# Designing a minibinder for a Nocardia protein

The target is a nuclear transport factor 2 family protein from Nocardia.

Target sequence: MSEPERTRHLYADLQHFYAAQMRLLDDGFAEEWAATFEPDGSLVQSHRSSARKGRADIADGLRRTVERLRASGTVRRHWIGNITIENDSAAADVIHTRYYALIVESDGEQAPRVHLSADIRDQLVPDRHTWLVRERTITHDPVPTTTPGK

Starting binder: VSILAIFLQALRSIKDEFMASSRRRRSRRSNRRNRRRLRRIVEAIMEDYLEKAKKAIKKSSSSDDDDDDDEDAVYEEIRNIALDFYYELFTDI

Predicted structure:
Amino acid sequence: MSEPERTRHLYADLQHFYAAQMRLLDDGFAEEWAATFEPDGSLVQSHRSSARKGRADIADGLRRTVERLRASGTVRRHWIGNITIENDSAAADVIHTRYYALIVESDGEQAPRVHLSADIRDQLVPDRHTWLVRERTITHDPVPTTTPGK
Amino acid sequence: VSILAIFLQALRSIKDEFMASSRRRRSRRSNRRNRRRLRRIVEAIMEDYLEKAKKAIKKSSSSDDDDDDDEDAVYEEIRNIALDFYYELFTDI
């Protein structure tokens, strides 16, 4: 298989991986979503003082979010795109990706709105015919720099 | 006023801002029962961050060193805990 052809196959498989992963996130399947990370994987939001580390912590984070969204009647969807493969290898090396995310919310009778715009970088490790996230780093636009209200 | 009292006031302010923001975004047909449930969930999250701050303060008080750098480090840790509470409510993914 040629290098360009291998890249096309990898890109298509990554799109499916991300589509399935974001579906788990949006449907609130916290344990299943956390299982798409390595057992000791990390989820980093660059503005936060600490990462979520390990599947239990990652799942707890989503579980808390789902509770809030259900209580507020909010539906959330993650739309991602502009996915690039930053480093591609034929070996079982870590794959580095970068992509944009728009998190769209709706509640009640209000029109859908953008909750966050984000620039995301992943380290992906091969696992059978799919991947596990070793580290996800999320940078929001805009990034909050101060506590509101003081 | 104690550092813990200042911190608790900051957490309450963040909670109140989030609850006000949530009300503006939701339909007026949302019932009081749903708002009470949301408030309880947010207050439970707030309590987790309060416990983190109490642990940070207790850990610093076990030091024999009354260094000004130690006090600054505790204050900065407390501030970061408050910011993480804010980020969980307003900027979670």

Nothing here is measured: all structures and binding effects are computational predictions.

## Step 1

Problem: What do p.Leu38Phe, p.Tyr49Gln and p.Leu89His do to the starting binder?

Solution: Computed binding drops sharply. In the parent, Leu38 on helix 2 rests against target Arg68 and Ala71, while Tyr49 and Leu89 only graze the target. The variant cannot be placed reliably, so the cause stays unclear.

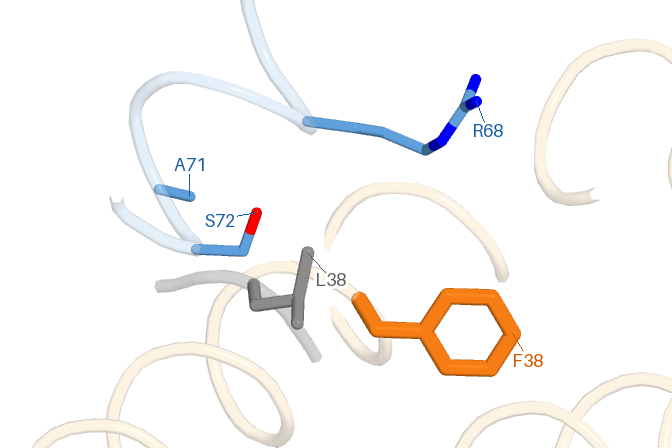
The p.Leu38Phe variant is overlaid on the parent's pose near target Arg68, Ala71 and Ser72, with the old side chain gray, the new orange and target residues blue. These views use one predicted model apiece and draw its polar contacts as dashes; only those that persist from model to model count as bonds in the text.

## Step 2

Problem: How do p.Arg25Gln, p.Ile41Trp, p.Ile45Gln and p.Asn80Leu fare?

Solution: The calculation strongly disfavors them. Binder Gln25 removes a like-charge encounter with target Arg113, and the new Trp41 and Gln45 hydrogen-bond to target Arg64. However, binder Leu38 loses its contacts, and Leu80 scarcely reaches target Ser49. Bulky tryptophan may displace helix 2, though it is not tested alone.

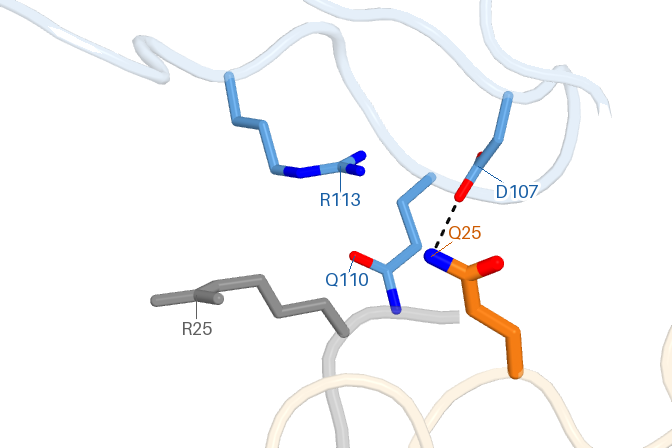
Mutation p.Arg25Gln is shown near target Asp107, Gln110 and Arg113, with the parent overlaid on the new pose.

## Step 3

Problem: What follows from p.Ser22Glu, p.Glu88Ile and p.Phe90Trp?

Solution: They are expected to hurt badly. No dependable pose emerges. The parent's Glu88, on helix 3, forms a salt bridge with target Arg64, which isoleucine cannot do. That loss is a plausible cause, since the other two positions have only marginal contact.

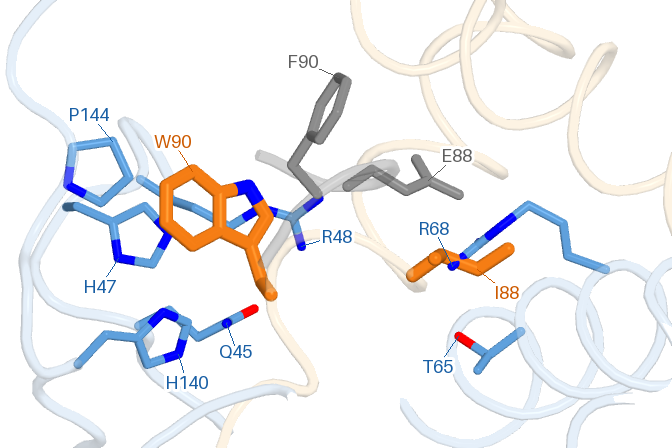
Mutations p.Glu88Ile and p.Phe90Trp are overlaid on the parent's pose near target His47, Arg48 and Arg68.

## Step 4

Problem: What is the effect of p.Glu17Ala and p.Tyr49Ile?

Solution: Computed binding goes far down. The variant's position is uncertain, and the old contacts offer little explanation: binder Glu17 has no stable partner, and Tyr49 only brushes target Arg48 and Arg64.

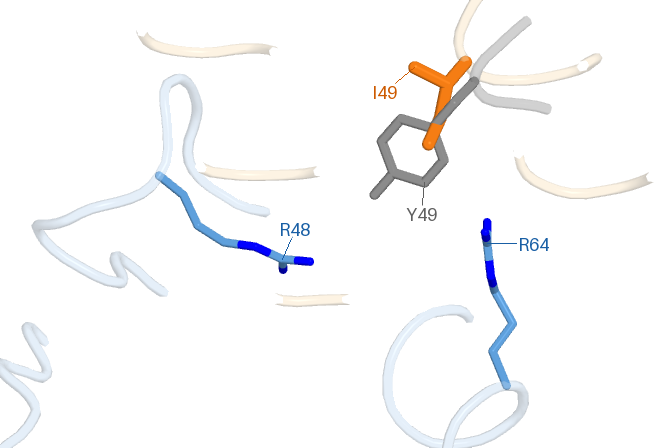
Mutation p.Tyr49Ile is overlaid on the parent's pose beside target Arg48 and Arg64.

## Step 5

Problem: How do p.Arg29Lys, p.Tyr87Phe and p.Leu89Met compare with the parent?

Solution: The calculation is indifferent, so the parent stays. Binder Phe87 lies against target His47 and Arg48 as tyrosine does, suggesting the hydroxyl is dispensable. Binder Met89 settles against target Arg68, while position 29 remains without a partner.

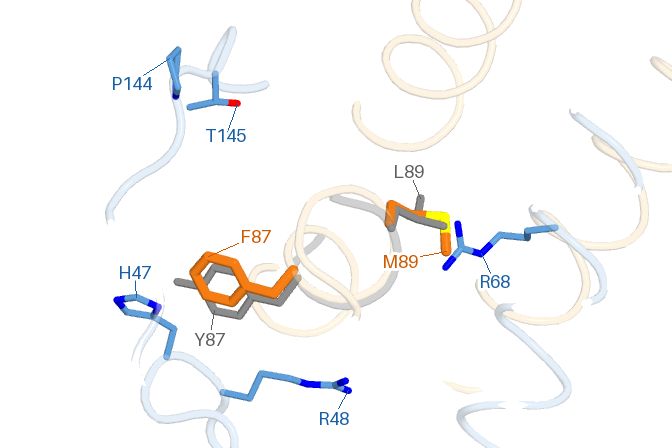
Mutations p.Tyr87Phe and p.Leu89Met appear with target His47, Arg48 and Arg68.

## Step 6

Problem: What happens with p.Asp84Ala, p.Glu88His and p.Asp92Lys?

Solution: The set is heavily disfavored by the calculation. In the parent, Asp84 hydrogen-bonds to target Ser49, Glu88 pairs with target Arg64, and Asp92 with target Arg68 and Arg76. The variant has no reliable pose, but removing acids and adding lysine probably suits this arginine-rich surface poorly.

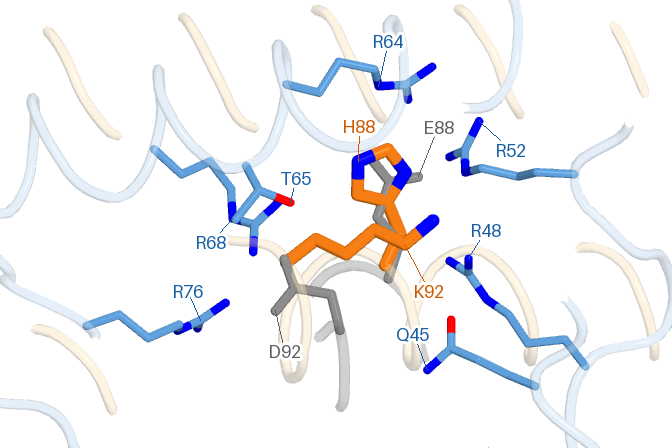
Mutations p.Asp92Lys and p.Glu88His are overlaid on the parent's pose near target Arg64, Arg68 and Arg76.

## Step 7

Problem: What comes of p.Ile45Gln with p.Ile93Phe?

Solution: Computed binding goes up, and this variant becomes the parent. The binder's terminal residue moves from target Ile103, Leu116, Ile138 and His140 into a largely hydrophobic pocket of Leu25, Trp33, Leu43, Gly61, Leu62 and Thr65, a natural setting for an aromatic ring.

Where isoleucine simply leans on target Arg64, binder Gln45 hydrogen-bonds with target Arg64, Glu67 and Arg68. Its amide can both donate and accept. This glutamine also appears in the disfavored step 2, so context seems to matter, and neither mutation earns sole credit.

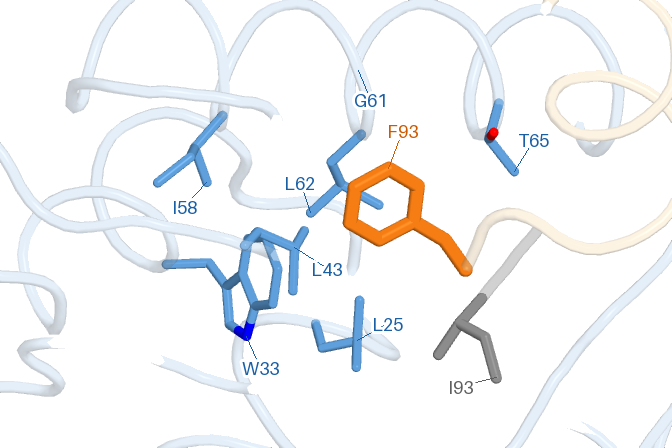
Mutation p.Ile93Phe is shown among target Leu25, Trp33, Leu43 and Leu62.

## Step 8

Problem: What do p.Asn34Gln and p.Thr91Phe do?

Solution: Computed binding holds level, and neither is kept. The longer binder Gln34 reaches target Ser72. Binder Phe91 retains target Leu116 but trades His140 for Val143, exchanging contacts without evident gain.

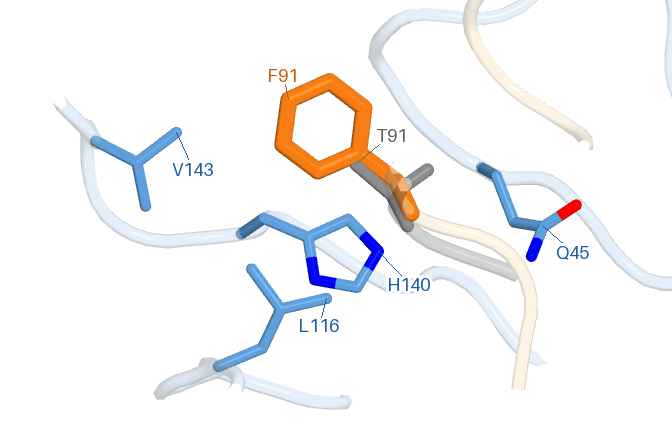
Mutation p.Thr91Phe appears beside target Leu116, His140 and Val143.

## Step 9

Problem: How do p.Arg24Lys, p.Val42Ser, p.Glu88Gln and p.Asp92Asn fare?

Solution: They are expected to hurt greatly. In this parent, Glu88 pairs with target Arg64 and Arg68, Asp92 with target Arg48 and Arg52, and Val42 also contacts target Arg68. Amides preserve the acids' shape but lack their charge, which may explain why no convincing pose emerges.

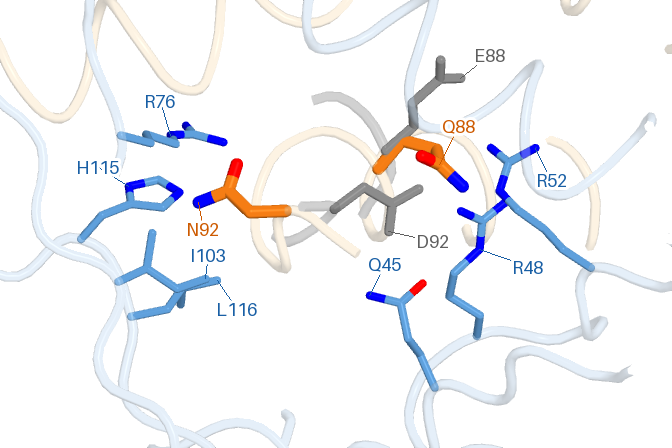
Mutations p.Asp92Asn and p.Glu88Gln are overlaid on the parent's pose near target Arg48, Arg52 and Arg76.

## Step 10

Problem: What is the effect of p.Glu17Lys, p.Leu38Ser and p.Ile41Val?

Solution: Computed binding is essentially unchanged, and the parent stands. Binder Lys17 hydrogen-bonds to target Thr146. On helix 2, Ser38 gives up target Arg68 while Val41 picks it up, so these smaller side chains may compensate for each other.

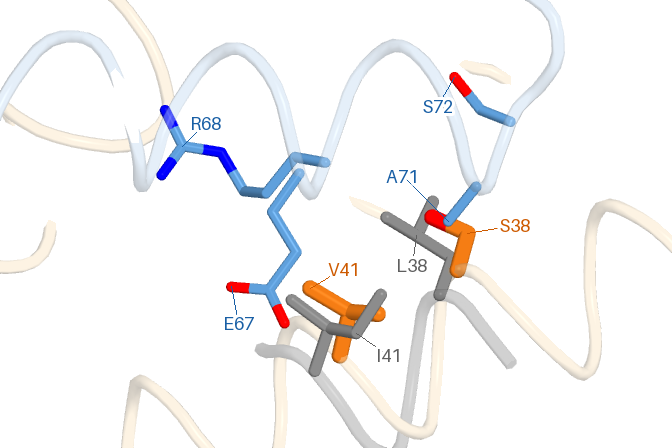
Mutations p.Ile41Val and p.Leu38Ser are shown with target Glu67, Arg68, Ala71 and Ser72.

## Step 11

Problem: What follows from p.Ser22Lys, p.Leu83Arg and p.Thr91Phe?

Solution: They are expected to help, and all enter the parent. Binder Lys22, on helix 1, gains a salt bridge to target Glu105, despite nearby target Arg76 and Arg113. The binder's loop residue Arg24 now engages target Asp107 and Glu109, while Arg83 just brushes target His47. Binder Phe91 repeats its contacts from the neutral step 8, so the new charge pairs are the likelier explanation.

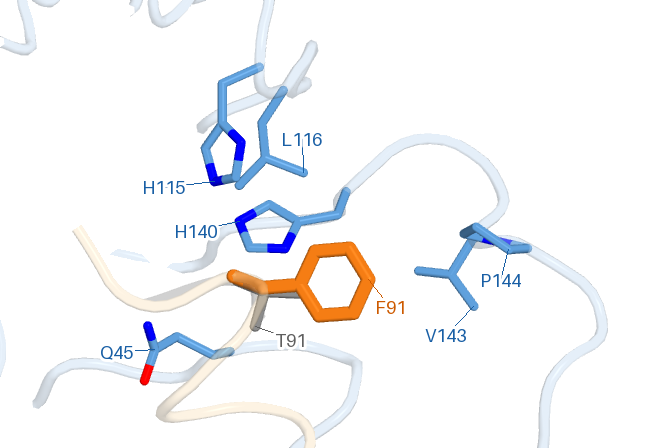
Mutation p.Thr91Phe is shown near target Leu116, His140 and Val143.

## Step 12

Problem: How do p.Arg83Lys, p.Phe91Leu and p.Asp92Ile compare with the parent?

Solution: Computed binding falls steeply. Binder Leu91 still contacts target Leu116, but Ile92 forfeits the salt bridges to target Arg48 and Arg52. Binder Arg24 also lets go of target Asp107 and Glu109. Lost charge pairing again seems a likely contributor.

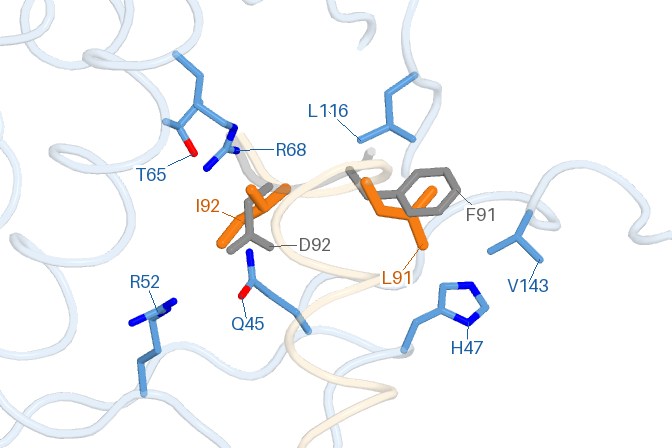
Mutations p.Asp92Ile and p.Phe91Leu appear with target Gln45, His47, Arg52 and Leu116.

## Step 13

Problem: What happens with p.Lys22Asn, p.Leu38Asp, p.Leu89Val and p.Phe90Ser?

Solution: The calculation disfavors them by a wide margin. Binder Asn22 loses the salt bridge to target Glu105. Binder Asp38 loses touch with target Arg68 instead of pairing with it, so a nearby arginine does not guarantee an acid a partner. Val89 and Ser90 preserve the binder's earlier contacts.

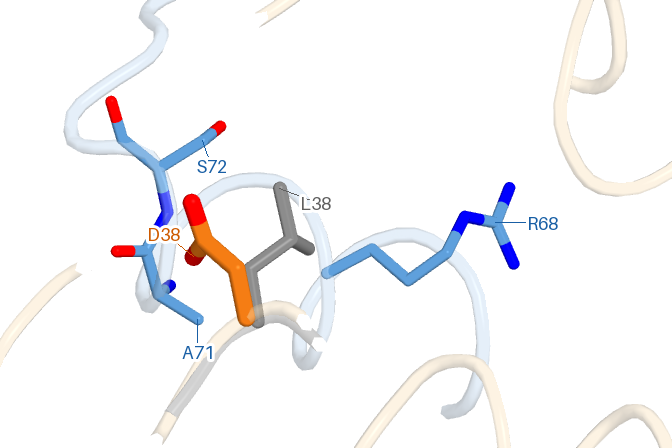
Mutation p.Leu38Asp is shown beside target Arg68, Ala71 and Ser72.

## Step 14

Problem: What comes of p.Asp48Glu, p.Arg79Tyr and p.Tyr86Ile?

Solution: Computed binding goes down. Binder Glu48 keeps the salt bridge to target Arg64, and Tyr79 removes a like-charge encounter with target Lys150. But binder Ile86 no longer reaches target Pro148, which suits an aromatic ring, and Lys22 loses target Glu105. Either loss could contribute.

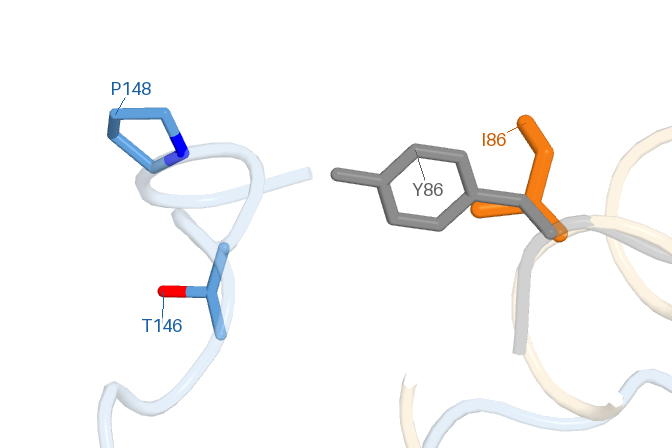
Mutation p.Tyr86Ile appears near target Thr146 and Pro148.

## Step 15

Problem: What do p.Ile3Pro and p.Ser60Ala do?

Solution: They are expected to make little difference and are not kept. Both binder positions lack lasting target contact, before and after.

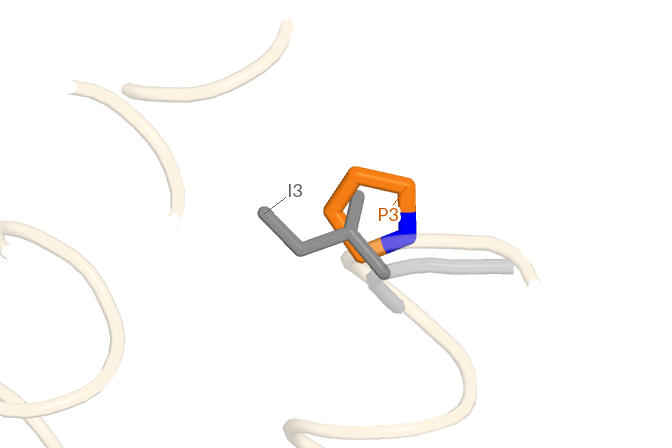
Mutation p.Ile3Pro is shown with no target residue close enough to draw.

## Step 16

Problem: How do p.Ile41Val and p.Tyr75His fare?

Solution: The calculation shows no clear preference, leaving the parent in place. Binder Val41 adds contact with target Arg68, and His75 has no partner. In the binder's loop, Arg24 pairs with target Asp107 while Arg28 takes over target Glu109, apparently an even trade.

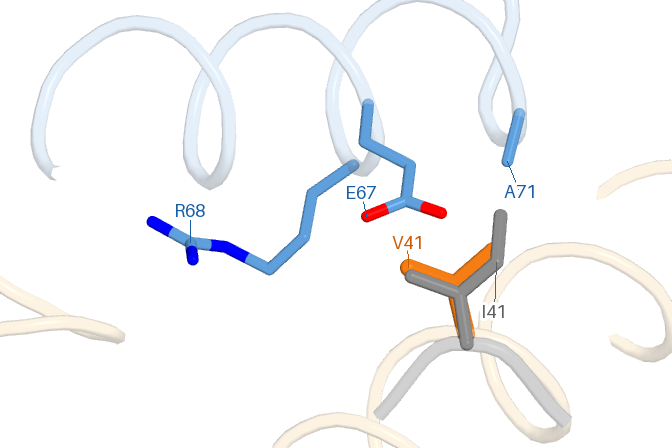
Mutation p.Ile41Val is shown with target Glu67, Arg68 and Ala71.

## Step 17

Problem: What is the effect of p.Asn34Gln, p.Ile41Val, p.Ile81Leu and p.Tyr87Thr?

Solution: The calculation favors them, and all are kept. On helix 3, Thr87 preserves tyrosine's contact with target His47, hydrogen-bonds to that residue's backbone and adds contact with target Arg48. Binder Gln34 and Val41 repeat contacts seen in neutral steps, and Leu81 has no steady partner. Threonine is thus a plausible contributor, though it is never isolated.

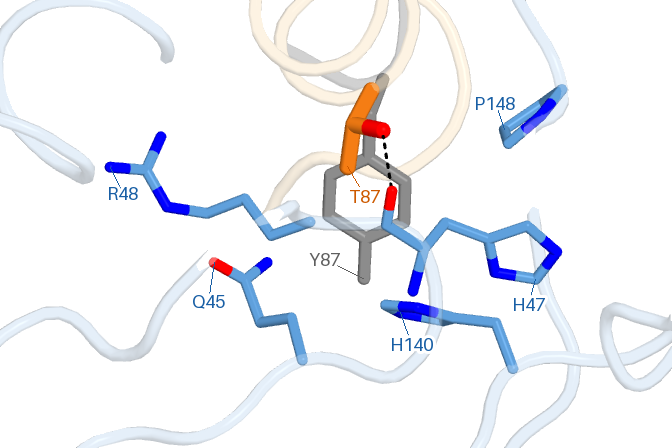
Mutation p.Tyr87Thr appears beside target Gln45, His47 and Arg48.

## What the target wants

The best design combines steps 7, 11 and 17, and its predicted binding is far better than the starting binder's.

Final binder: VSILAIFLQALRSIKDEFMASKRRRRSRRSNRRQRRRLRRVVEAQMEDYLEKAKKAIKKSSSSDDDDDDDEDAVYEEIRNLARDFYTELFFDF

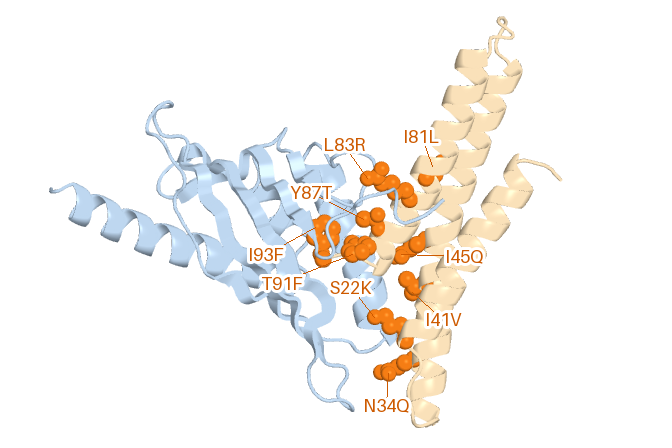
The final complex shows the target in pale blue and the binder in pale orange, with side chains that differ from the start as orange spheres.

The predictions favor a binder with aromatic Phe93 in the pocket around target Trp33, and Phe91 beside target Leu116. Target Arg64 and Arg68 are met by the binder's acidic Asp48 and Glu88, polar Gln45, and nonpolar residues at 38, 41, 42 and 89. Binder Asp84 and Thr87 hydrogen-bond to the target's His47–Ser49 loop, and Tyr86 covers target Pro148. Positive binder residues at 22, 24 and 28 match target Glu105, Asp107 and Glu109.

The calculations argue against removing the binder's acids at 88 or 92, although Asp92 has no clear contact in the final model. They also caution against replacing Tyr49, placing phenylalanine or aspartate at 38, or tryptophan at 41. Each warning comes from combined mutations, so individual effects remain inferences.